# Designing a minibinder against Golgi-associated plant pathogenesis-related protein 1

The target is Golgi-associated plant pathogenesis-related protein 1 from Astrocoeniina.

Target sequence: MEIHNVMLLFMAAGLTTTTASTMPFKDQCLYWHNYFRALHQVPPVTWSTDLQKEAEDWVKYLAENNKFHHSKKNPGNLYLSANKPKEYCTDAIQWFHSEEKFYDYSNPKYYKAAGHFTQVIWKNSREIGAAWAIRKDKRLVISIKYRTGGNVIGYFGKNVFPPTAALQGKEWTRLPKFTRCPSLMPTTPPDAVIAASERTMSNIVNFTGSLVLAVLIS

Starting binder sequence: MSEAQKRLLEKYKKKGNFPPDGYPPPRKPNGDEPYDDDEFEPMTLEELEAYVESLSDEEVEDLLERLDAA

Co-folded model of the target and the binder:
Amino acid sequence: MEIHNVMLLFMAAGLTTTTASTMPFKDQCLYWHNYFRALHQVPPVTWSTDLQKEAEDWVKYLAENNKFHHSKKNPGNLYLSANKPKEYCTDAIQWFHSEEKFYDYSNPKYYKAAGHFTQVIWKNSREIGAAWAIRKDKRLVISIKYRTGGNVIGYFGKNVFPPTAALQGKEWTRLPKFTRCPSLMPTTPPDAVIAASERTMSNIVNFTGSLVLAVLIS
Amino acid sequence: MSEAQKRLLEKYKKKGNFPPDGYPPPRKPNGDEPYDDDEFEPMTLEELEAYVESLSDEEVEDLLERLDAA
Repeated sequence: MEIHNVMLLFMAAGLTTTTASTMPFKDQCLYWHNYFRALHQVPPVTWSTDLQKEAEDWVKYLAENNKFHHSKKNPGNLYLSANKPKEYCTDAIQWFHSEEKFYDYSNPKYYKAAGHFTQVIWKNSREIGAAWAIRKDKRLVISIKYRTGGNVIGYFGKNVFPPTAALQGKEWTRLPKFTRCPSLMPTTPPDAVIAASERTMSNIVNFTGSLVLAVLIS
Repeated sequence: MSEAQKRLLEKYKKKGNFPPDGYPPPRKPNGDEPYDDDEFEPMTLEELEAYVESLSDEEVEDLLERLDAA
């Protein structure tokens, strides 16, 4: 196997340029969930094809009927683009996390304006599946389904945590809106999270390391 | 409050549902069943004003476009 073939595959999977391909949708969803989850001291999520199928069915329904509302049994998170989106799941997850400013960690409870954020970082949610469709009005709709579903009344204090304690007394920098994924997936969260989440750190390293190693070995 | 923020606030006041559709309802304590959408109070006006004031210009324009499409 030639070295340049491995480098080409690696660049195509993670390259961010003015004309570069973006990460595949699934990888965008996993990367940004797990980036923010590590920042907030909770374990990473993994992908579920069953949840992906649920999300596919839901966005198909929404797109065919030009609608935007939650399914009743597993609401998850929904995103409706305002304009032509740049990166589908990247845009959605970064928007959801920007709701963190509406959550008061000293008073853990449901805050409607933070409901997407709290689901993204819900500790006990361990699996996701997501899908997108284009509605008749040309807007992107994204459904993200979670198992176990989050935002459970009475359990916010046990499932929603601030960015690491070392960042609480400092202005931690939120990602700018619509930040593209890096050309290489990070192997570690921001340094302040490492000490607070051994489980999350281990899962991130294993996932990223295994993927990169497999590409390089082939 | 910017002019764009004032427009967004006025659109939310007219709509009567704060914030826009797509916010997930919470789940009941056993975690099996979400609450119905109509079981939760909308934001108070004070909460809505604080919400709108905290939005960046980019966020405001994004939400205005979503509301205009509705």

Every structure and binding effect described here is a computed prediction, and none has been measured.

## Round 1: S54A

Q: Binder S54, in the second helix, touches target K101 and F102 and has a backbone hydrogen bond to K101. What does S54A do?

A: It is predicted to strengthen binding and becomes the running best. Alanine keeps the backbone bond and the F102 contact, but stops resting against K101. A small nonpolar residue that favors helices probably suits this spot beside an aromatic ring.

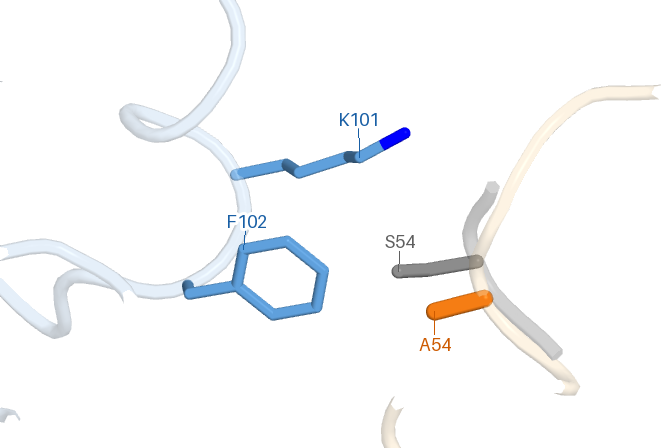
S54A beside target K101 and F102, with the old side chain gray, the new one orange and target residues blue. These views use one predicted model apiece and draw its polar contacts as dashes; the text follows the consensus of the predictions, so the two can differ.

## Round 2: Y23Q

Q: Binder loop residue Y23 leans on target K112, and its backbone hydrogen-bonds to target H70. How does Y23Q fare?

A: The replacement is predicted to strengthen binding and is kept. Glutamine retains the H70 bond, touches target A113 and H116, and hydrogen-bonds to E99, H116 and the backbone of G115 and H116. Its amide, both donor and acceptor, likely fits this polar site better than a bulky ring.

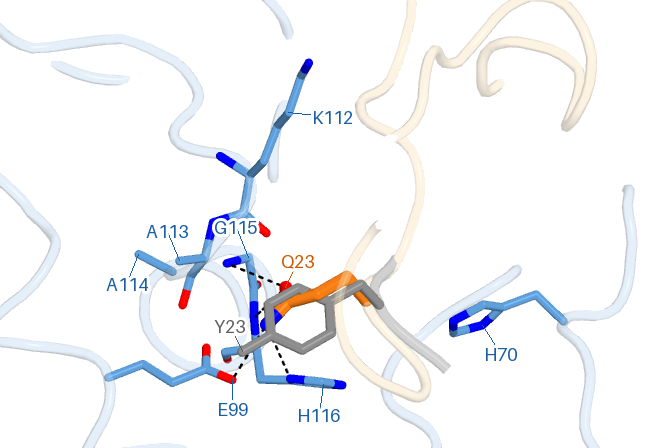
Y23Q among target H70, E99, K112, A113, G115 and H116.

## Round 3: E59W/R66L

Q: In the binder's third helix, E59 touches target W95 and forms salt bridges with K101 and K177. Binder R66 contacts target Y79, A82 and W95 and hydrogen-bonds to Y79, L80 and R139. What follows from E59W/R66L?

A: Predicted binding weakens greatly, and the pair is dropped. The binder can no longer be placed reliably. Nonpolar side chains cannot supply those salt bridges or side-chain hydrogen bonds, a plausible cause, though neither replacement can be singled out.

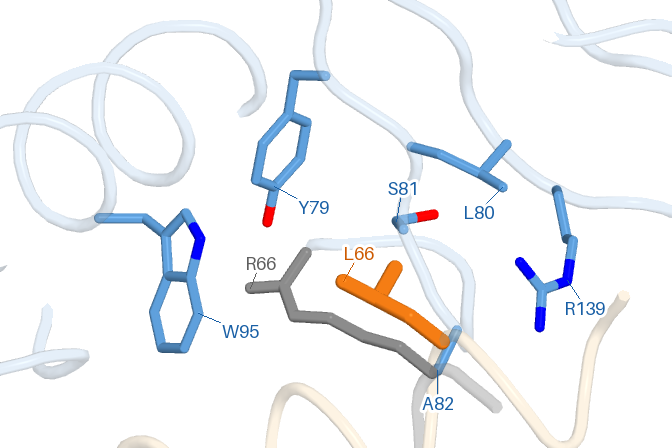
R66L laid onto the earlier pose, near target Y79, L80, A82, W95 and R139.

## Round 4: P42K

Q: Binder loop residue P42 hydrogen-bonds through its backbone to target K112. Does P42K matter?

A: It is predicted to leave binding about the same, so proline stays. Lysine makes the same bond, which presumably needs no particular side chain.

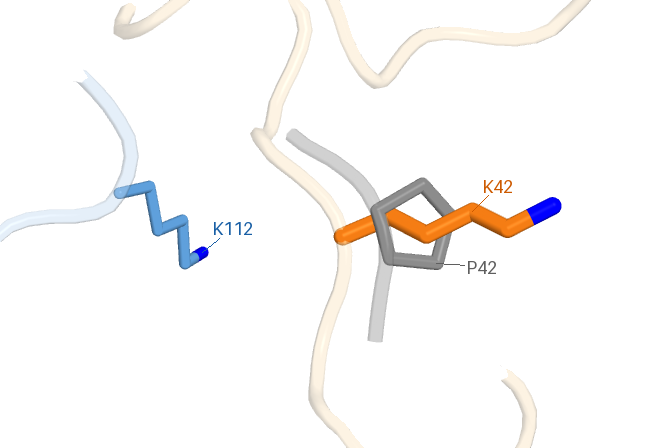
P42K beside target K112.

## Round 5: P29A/Y51W

Q: Binder P29, in a loop, rests on target I153, while binder Y51, in the second helix, lies against target F102 and A113. What about P29A/Y51W?

A: The pair is predicted to weaken binding sharply and is discarded. Alanine only grazes target V152, I153 and Y155, and tryptophan keeps F102 but loses A113. A looser fit at either site could be responsible.

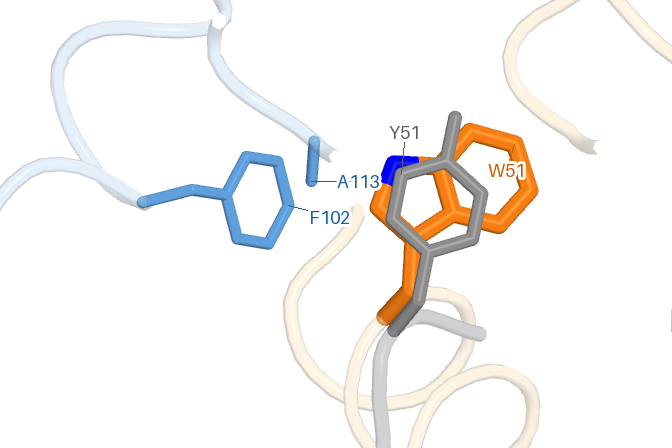
Y51W beside target F102 and A113.

## Round 6: Y51I/D62Y

Q: Binder Y51 meets target F102 and A113, and binder D62, in the third helix, touches target W95. How does Y51I/D62Y compare with the running best?

A: Predicted binding is much weaker, so neither is kept. Isoleucine preserves the contacts at position 51, but the new tyrosine finds no stable partner, and binder P42 and A54 lose their hold on the target. This suggests a wider shift, which either replacement might cause.

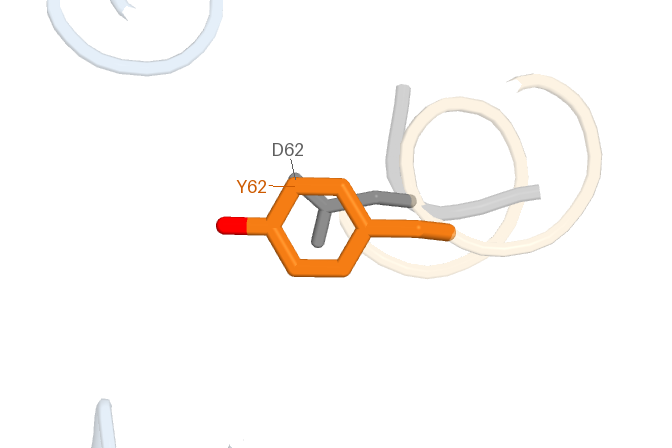
D62Y, with the old binder laid onto the new pose and no target residue near enough to draw.

## Round 7: D21P/A70I

Q: Binder loop residue D21 only brushes target F68 and H116, and the binder's terminal A70 hardly reaches target R139. What does D21P/A70I do?

A: It is predicted to strengthen binding, and both replacements carry forward. Isoleucine settles against target F68 and L80, while proline makes only glancing contact. Covering that hydrophobic patch may help, as may stiffening the loop, but the contributions cannot be separated.

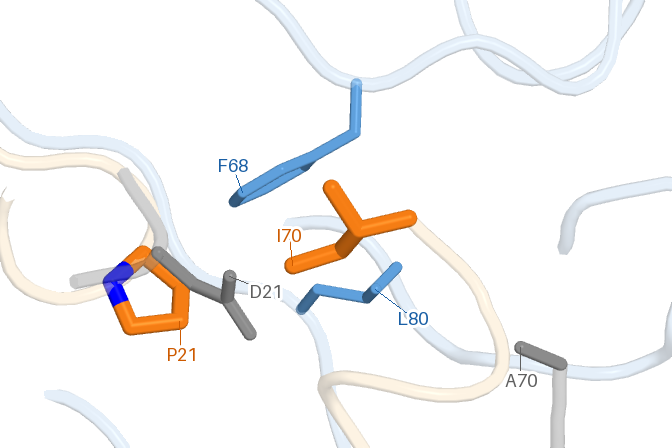
D21P/A70I with target F68 and L80.

## Round 8: P42K

Q: Binder P42 still has its backbone bond to target K112. What does P42K do with D21P/A70I in place?

A: This time it is predicted to strengthen binding, and it joins the running best. The bond persists, while neighboring binder E41 loses its own backbone bond to K112. The contacts do not explain the gain, but a replacement's effect may depend on the surrounding sequence.

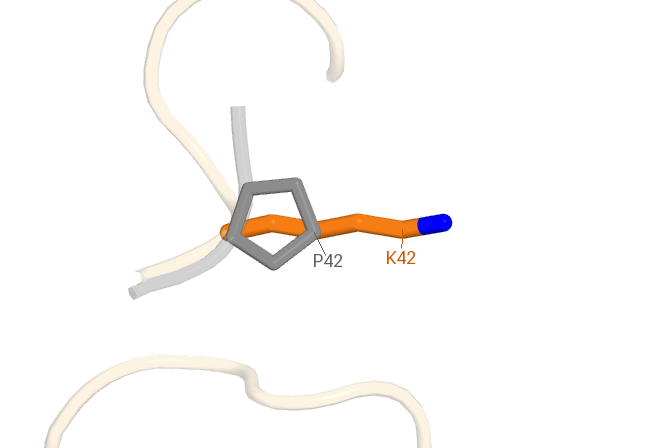
P42K, with no target residue near enough to draw.

## Round 9: G22Y

Q: The backbone of binder loop residue G22 hydrogen-bonds to target H70 and H116. What happens with G22Y?

A: Binding is predicted to weaken, and glycine stays. Tyrosine keeps those bonds and reaches target F68 and H69, but binder Q23 loses its backbone bonds to H70 and H116. Glycine probably permits a loop shape that positions its neighbor.

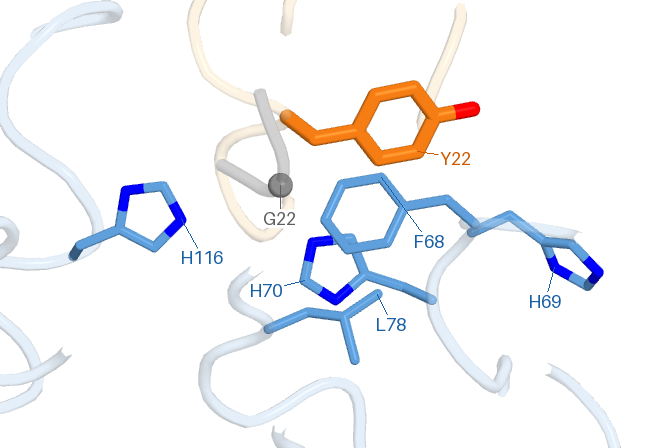
G22Y among target F68, H69, H70, L78 and H116.

## Round 10: Q23F

Q: Binder Q23 hydrogen-bonds to target H70, E99, G115 and H116. How does Q23F fare?

A: It is predicted to weaken binding and is set aside. Phenylalanine touches target K112 and retains only the backbone bond to H70, much as tyrosine did before round 2. Both results suggest that the amide's hydrogen bonds are worth more here than aromatic surface.

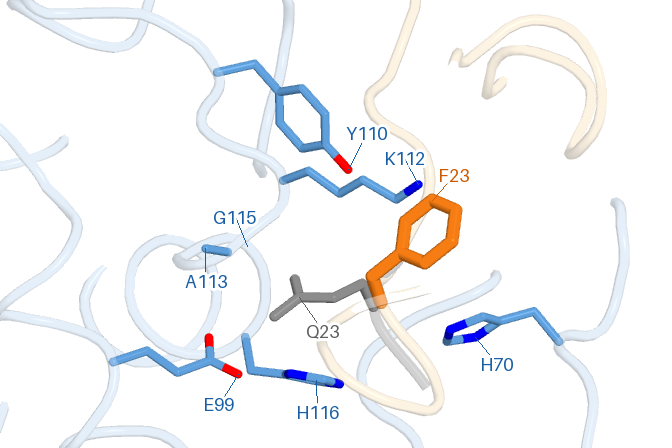
Q23F among target H70, E99, K112, G115 and H116.

## Round 11: Q23Y/R27Y

Q: Binder Q23 holds its polar network around target H116. Binder R27, in the same loop, hydrogen-bonds to target N74, touches G149 and V152, and pairs backbone to backbone with N151 and I153. What comes of Q23Y/R27Y?

A: The pair is predicted to weaken binding severely and is dropped. No dependable binding arrangement emerges. Undoing round 2 probably contributes, while the share due to losing arginine is unknown.

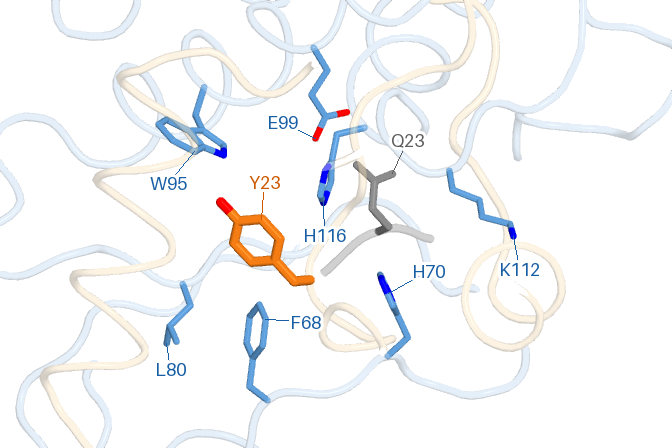
Q23Y laid onto the earlier pose, near target F68, H70, E99, K112 and H116.

## Round 12: Y51K/E65D

Q: Binder Y51 contacts target F102 and A113. Binder E65, in the third helix, touches target A82 and hydrogen-bonds to N83 and R139. What does Y51K/E65D do?

A: Predicted binding weakens, and the running best stands. Both positions keep their partners, and aspartate adds a salt bridge to R139. However, binder R66 loses its bond to target Y79, and binder I70 leaves target L80. Those losses, or a charge beside F102, may outweigh the new bridge.

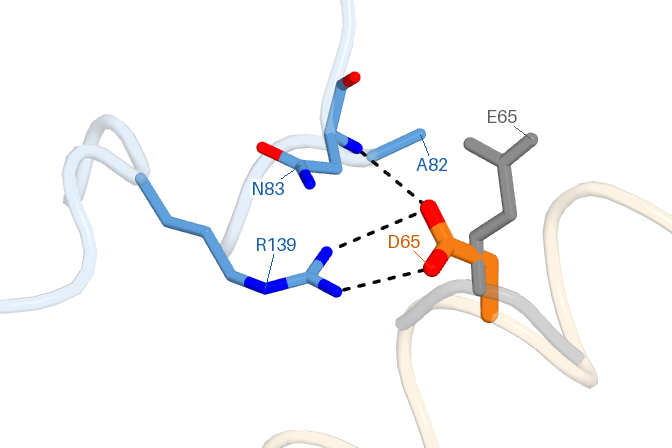
E65D beside target A82, N83 and R139.

## Round 13: E59D

Q: Binder E59 lies against target W95 and forms a salt bridge with target K101. What is the effect of E59D, with the same charge on a shorter side chain?

A: It is predicted to weaken binding greatly, so glutamate remains. Aspartate makes no lasting target contact, and binder Y35 loses target I153. The charge apparently needs glutamate's reach.

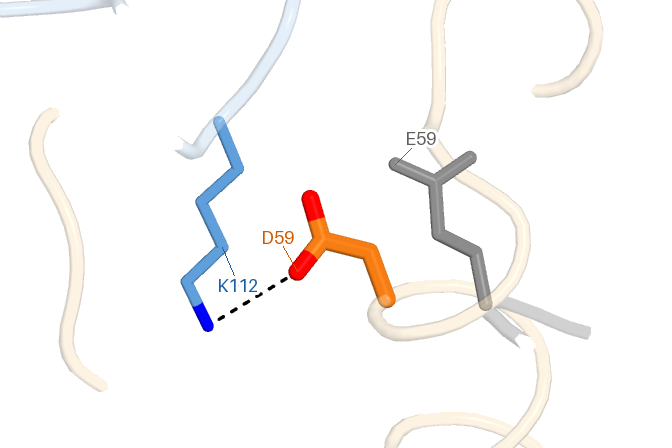
E59D, with the old binder laid onto the new pose and target K112 drawn.

## Round 14: P24L

Q: Binder loop residue P24 sits against target G115 and H116, with a backbone bond to target Y110. What about P24L?

A: Predicted binding falls steeply, and proline is retained. The binder's placement becomes uncertain. Proline's compact ring likely holds the loop in a shape that the larger, more flexible leucine does not maintain.

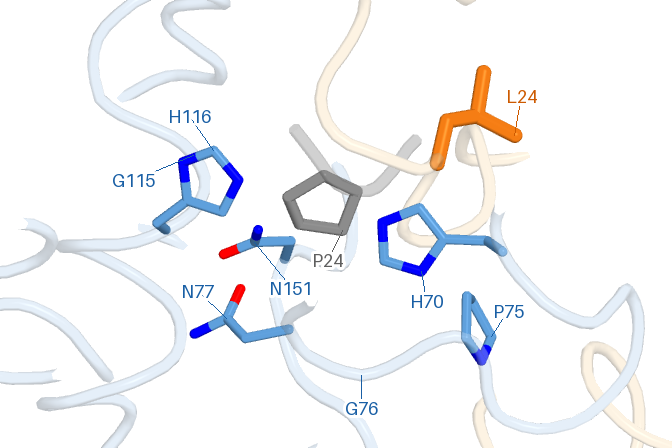
P24L among target H70, P75, N77, G115, H116 and N151.

## Round 15: L63R/A69L

Q: In the third helix, binder L63 touches target W95, while binder A69 touches target R139 and has a backbone bond to R135. How does L63R/A69L fare?

A: It is predicted to weaken binding by a wide margin and is discarded. Arginine still meets W95 and leucine R139, but the R135 bond disappears, and binder E59, E65 and I70 also lose interactions. Either larger side chain may nudge the helix out of position.

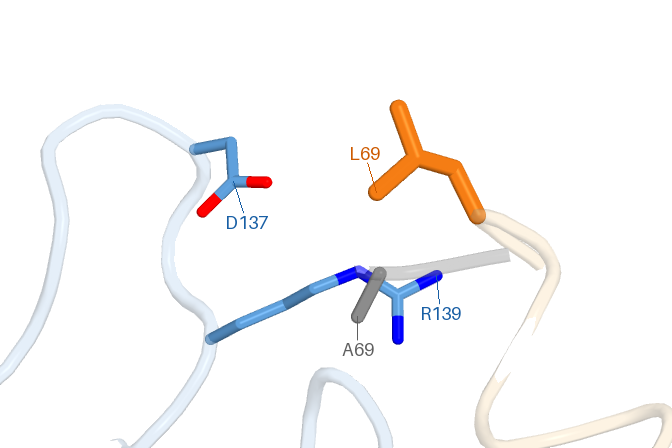
A69L near target D137 and R139, with the old binder laid onto the new pose.

## Round 16: G22A

Q: Binder G22 bonds through its backbone to target H70 and H116. What does G22A, adding a methyl group, do?

A: Binding is predicted to weaken drastically, and glycine stays. The variant has no trustworthy bound position. Since both alanine and tyrosine do worse than glycine, the loop probably needs glycine's backbone freedom rather than merely a small residue.

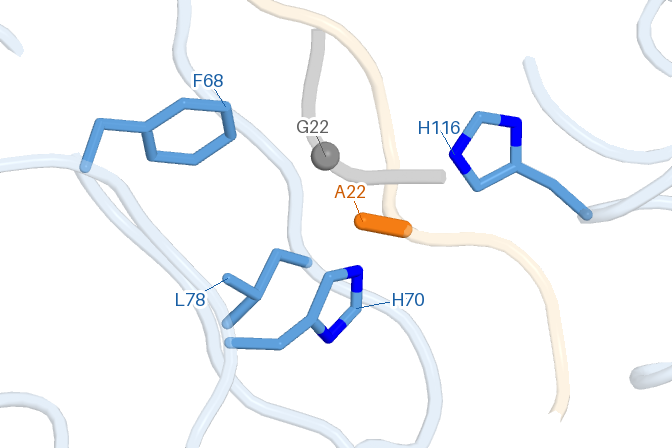
G22A among target F68, H70, L78 and H116.

## Round 17: L55F

Q: Binder L55, in the loop between the second and third helices, rests against target F102. What follows from L55F?

A: It is predicted to weaken binding greatly and is not kept. The modelled complex is too uncertain to assign contacts. The rigid ring may not fit the space that leucine fills.

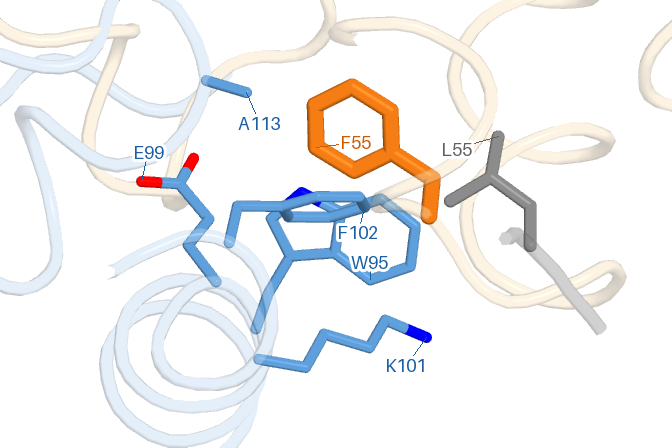
L55F laid onto the earlier pose, near target W95, E99, K101, F102 and A113.

## What this target wants

The overall best is the design from round 8. It carries D21P/Y23Q/P42K/S54A/A70I and is predicted to bind far more strongly than the start, with a confidently modelled interface.

Final binder sequence: MSEAQKRLLEKYKKKGNFPPPGQPPPRKPNGDEPYDDDEFEKMTLEELEAYVEALSDEEVEDLLERLDAI

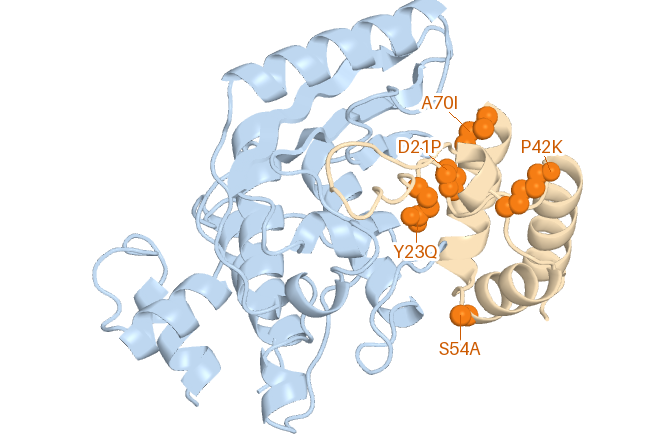
The final complex, with the target pale blue, the binder pale orange and side chains that differ from the start as orange spheres.

The predictions favor a precisely shaped binder loop against target H70 and H116: glycine at 22, glutamine's hydrogen-bonding amide at 23 and proline at 24. Binder R27 extends this surface to target N151 and I153, though it is never changed alone.

Around target F102, they favor alanine at binder position 54 and leucine at 55. Tyrosine is the safer choice at 51, although all its replacements come paired with others.

Along the binder's third helix, position 59 appears to need an acid long enough to reach target K101. Binder D62, L63 and R66 gather around target W95, and hydrophobic I70 covers target F68 and L80. Evidence for these four, and for proline at 21, comes only from paired replacements. Lysine at 42 helps in just one of two backgrounds.

The predictions argue against adding a side chain at 22, putting aromatic rings at 23 or 55, using leucine at 24 or shortening the acid at 59. They also caution against gaining a new contact at the expense of established hydrogen bonds.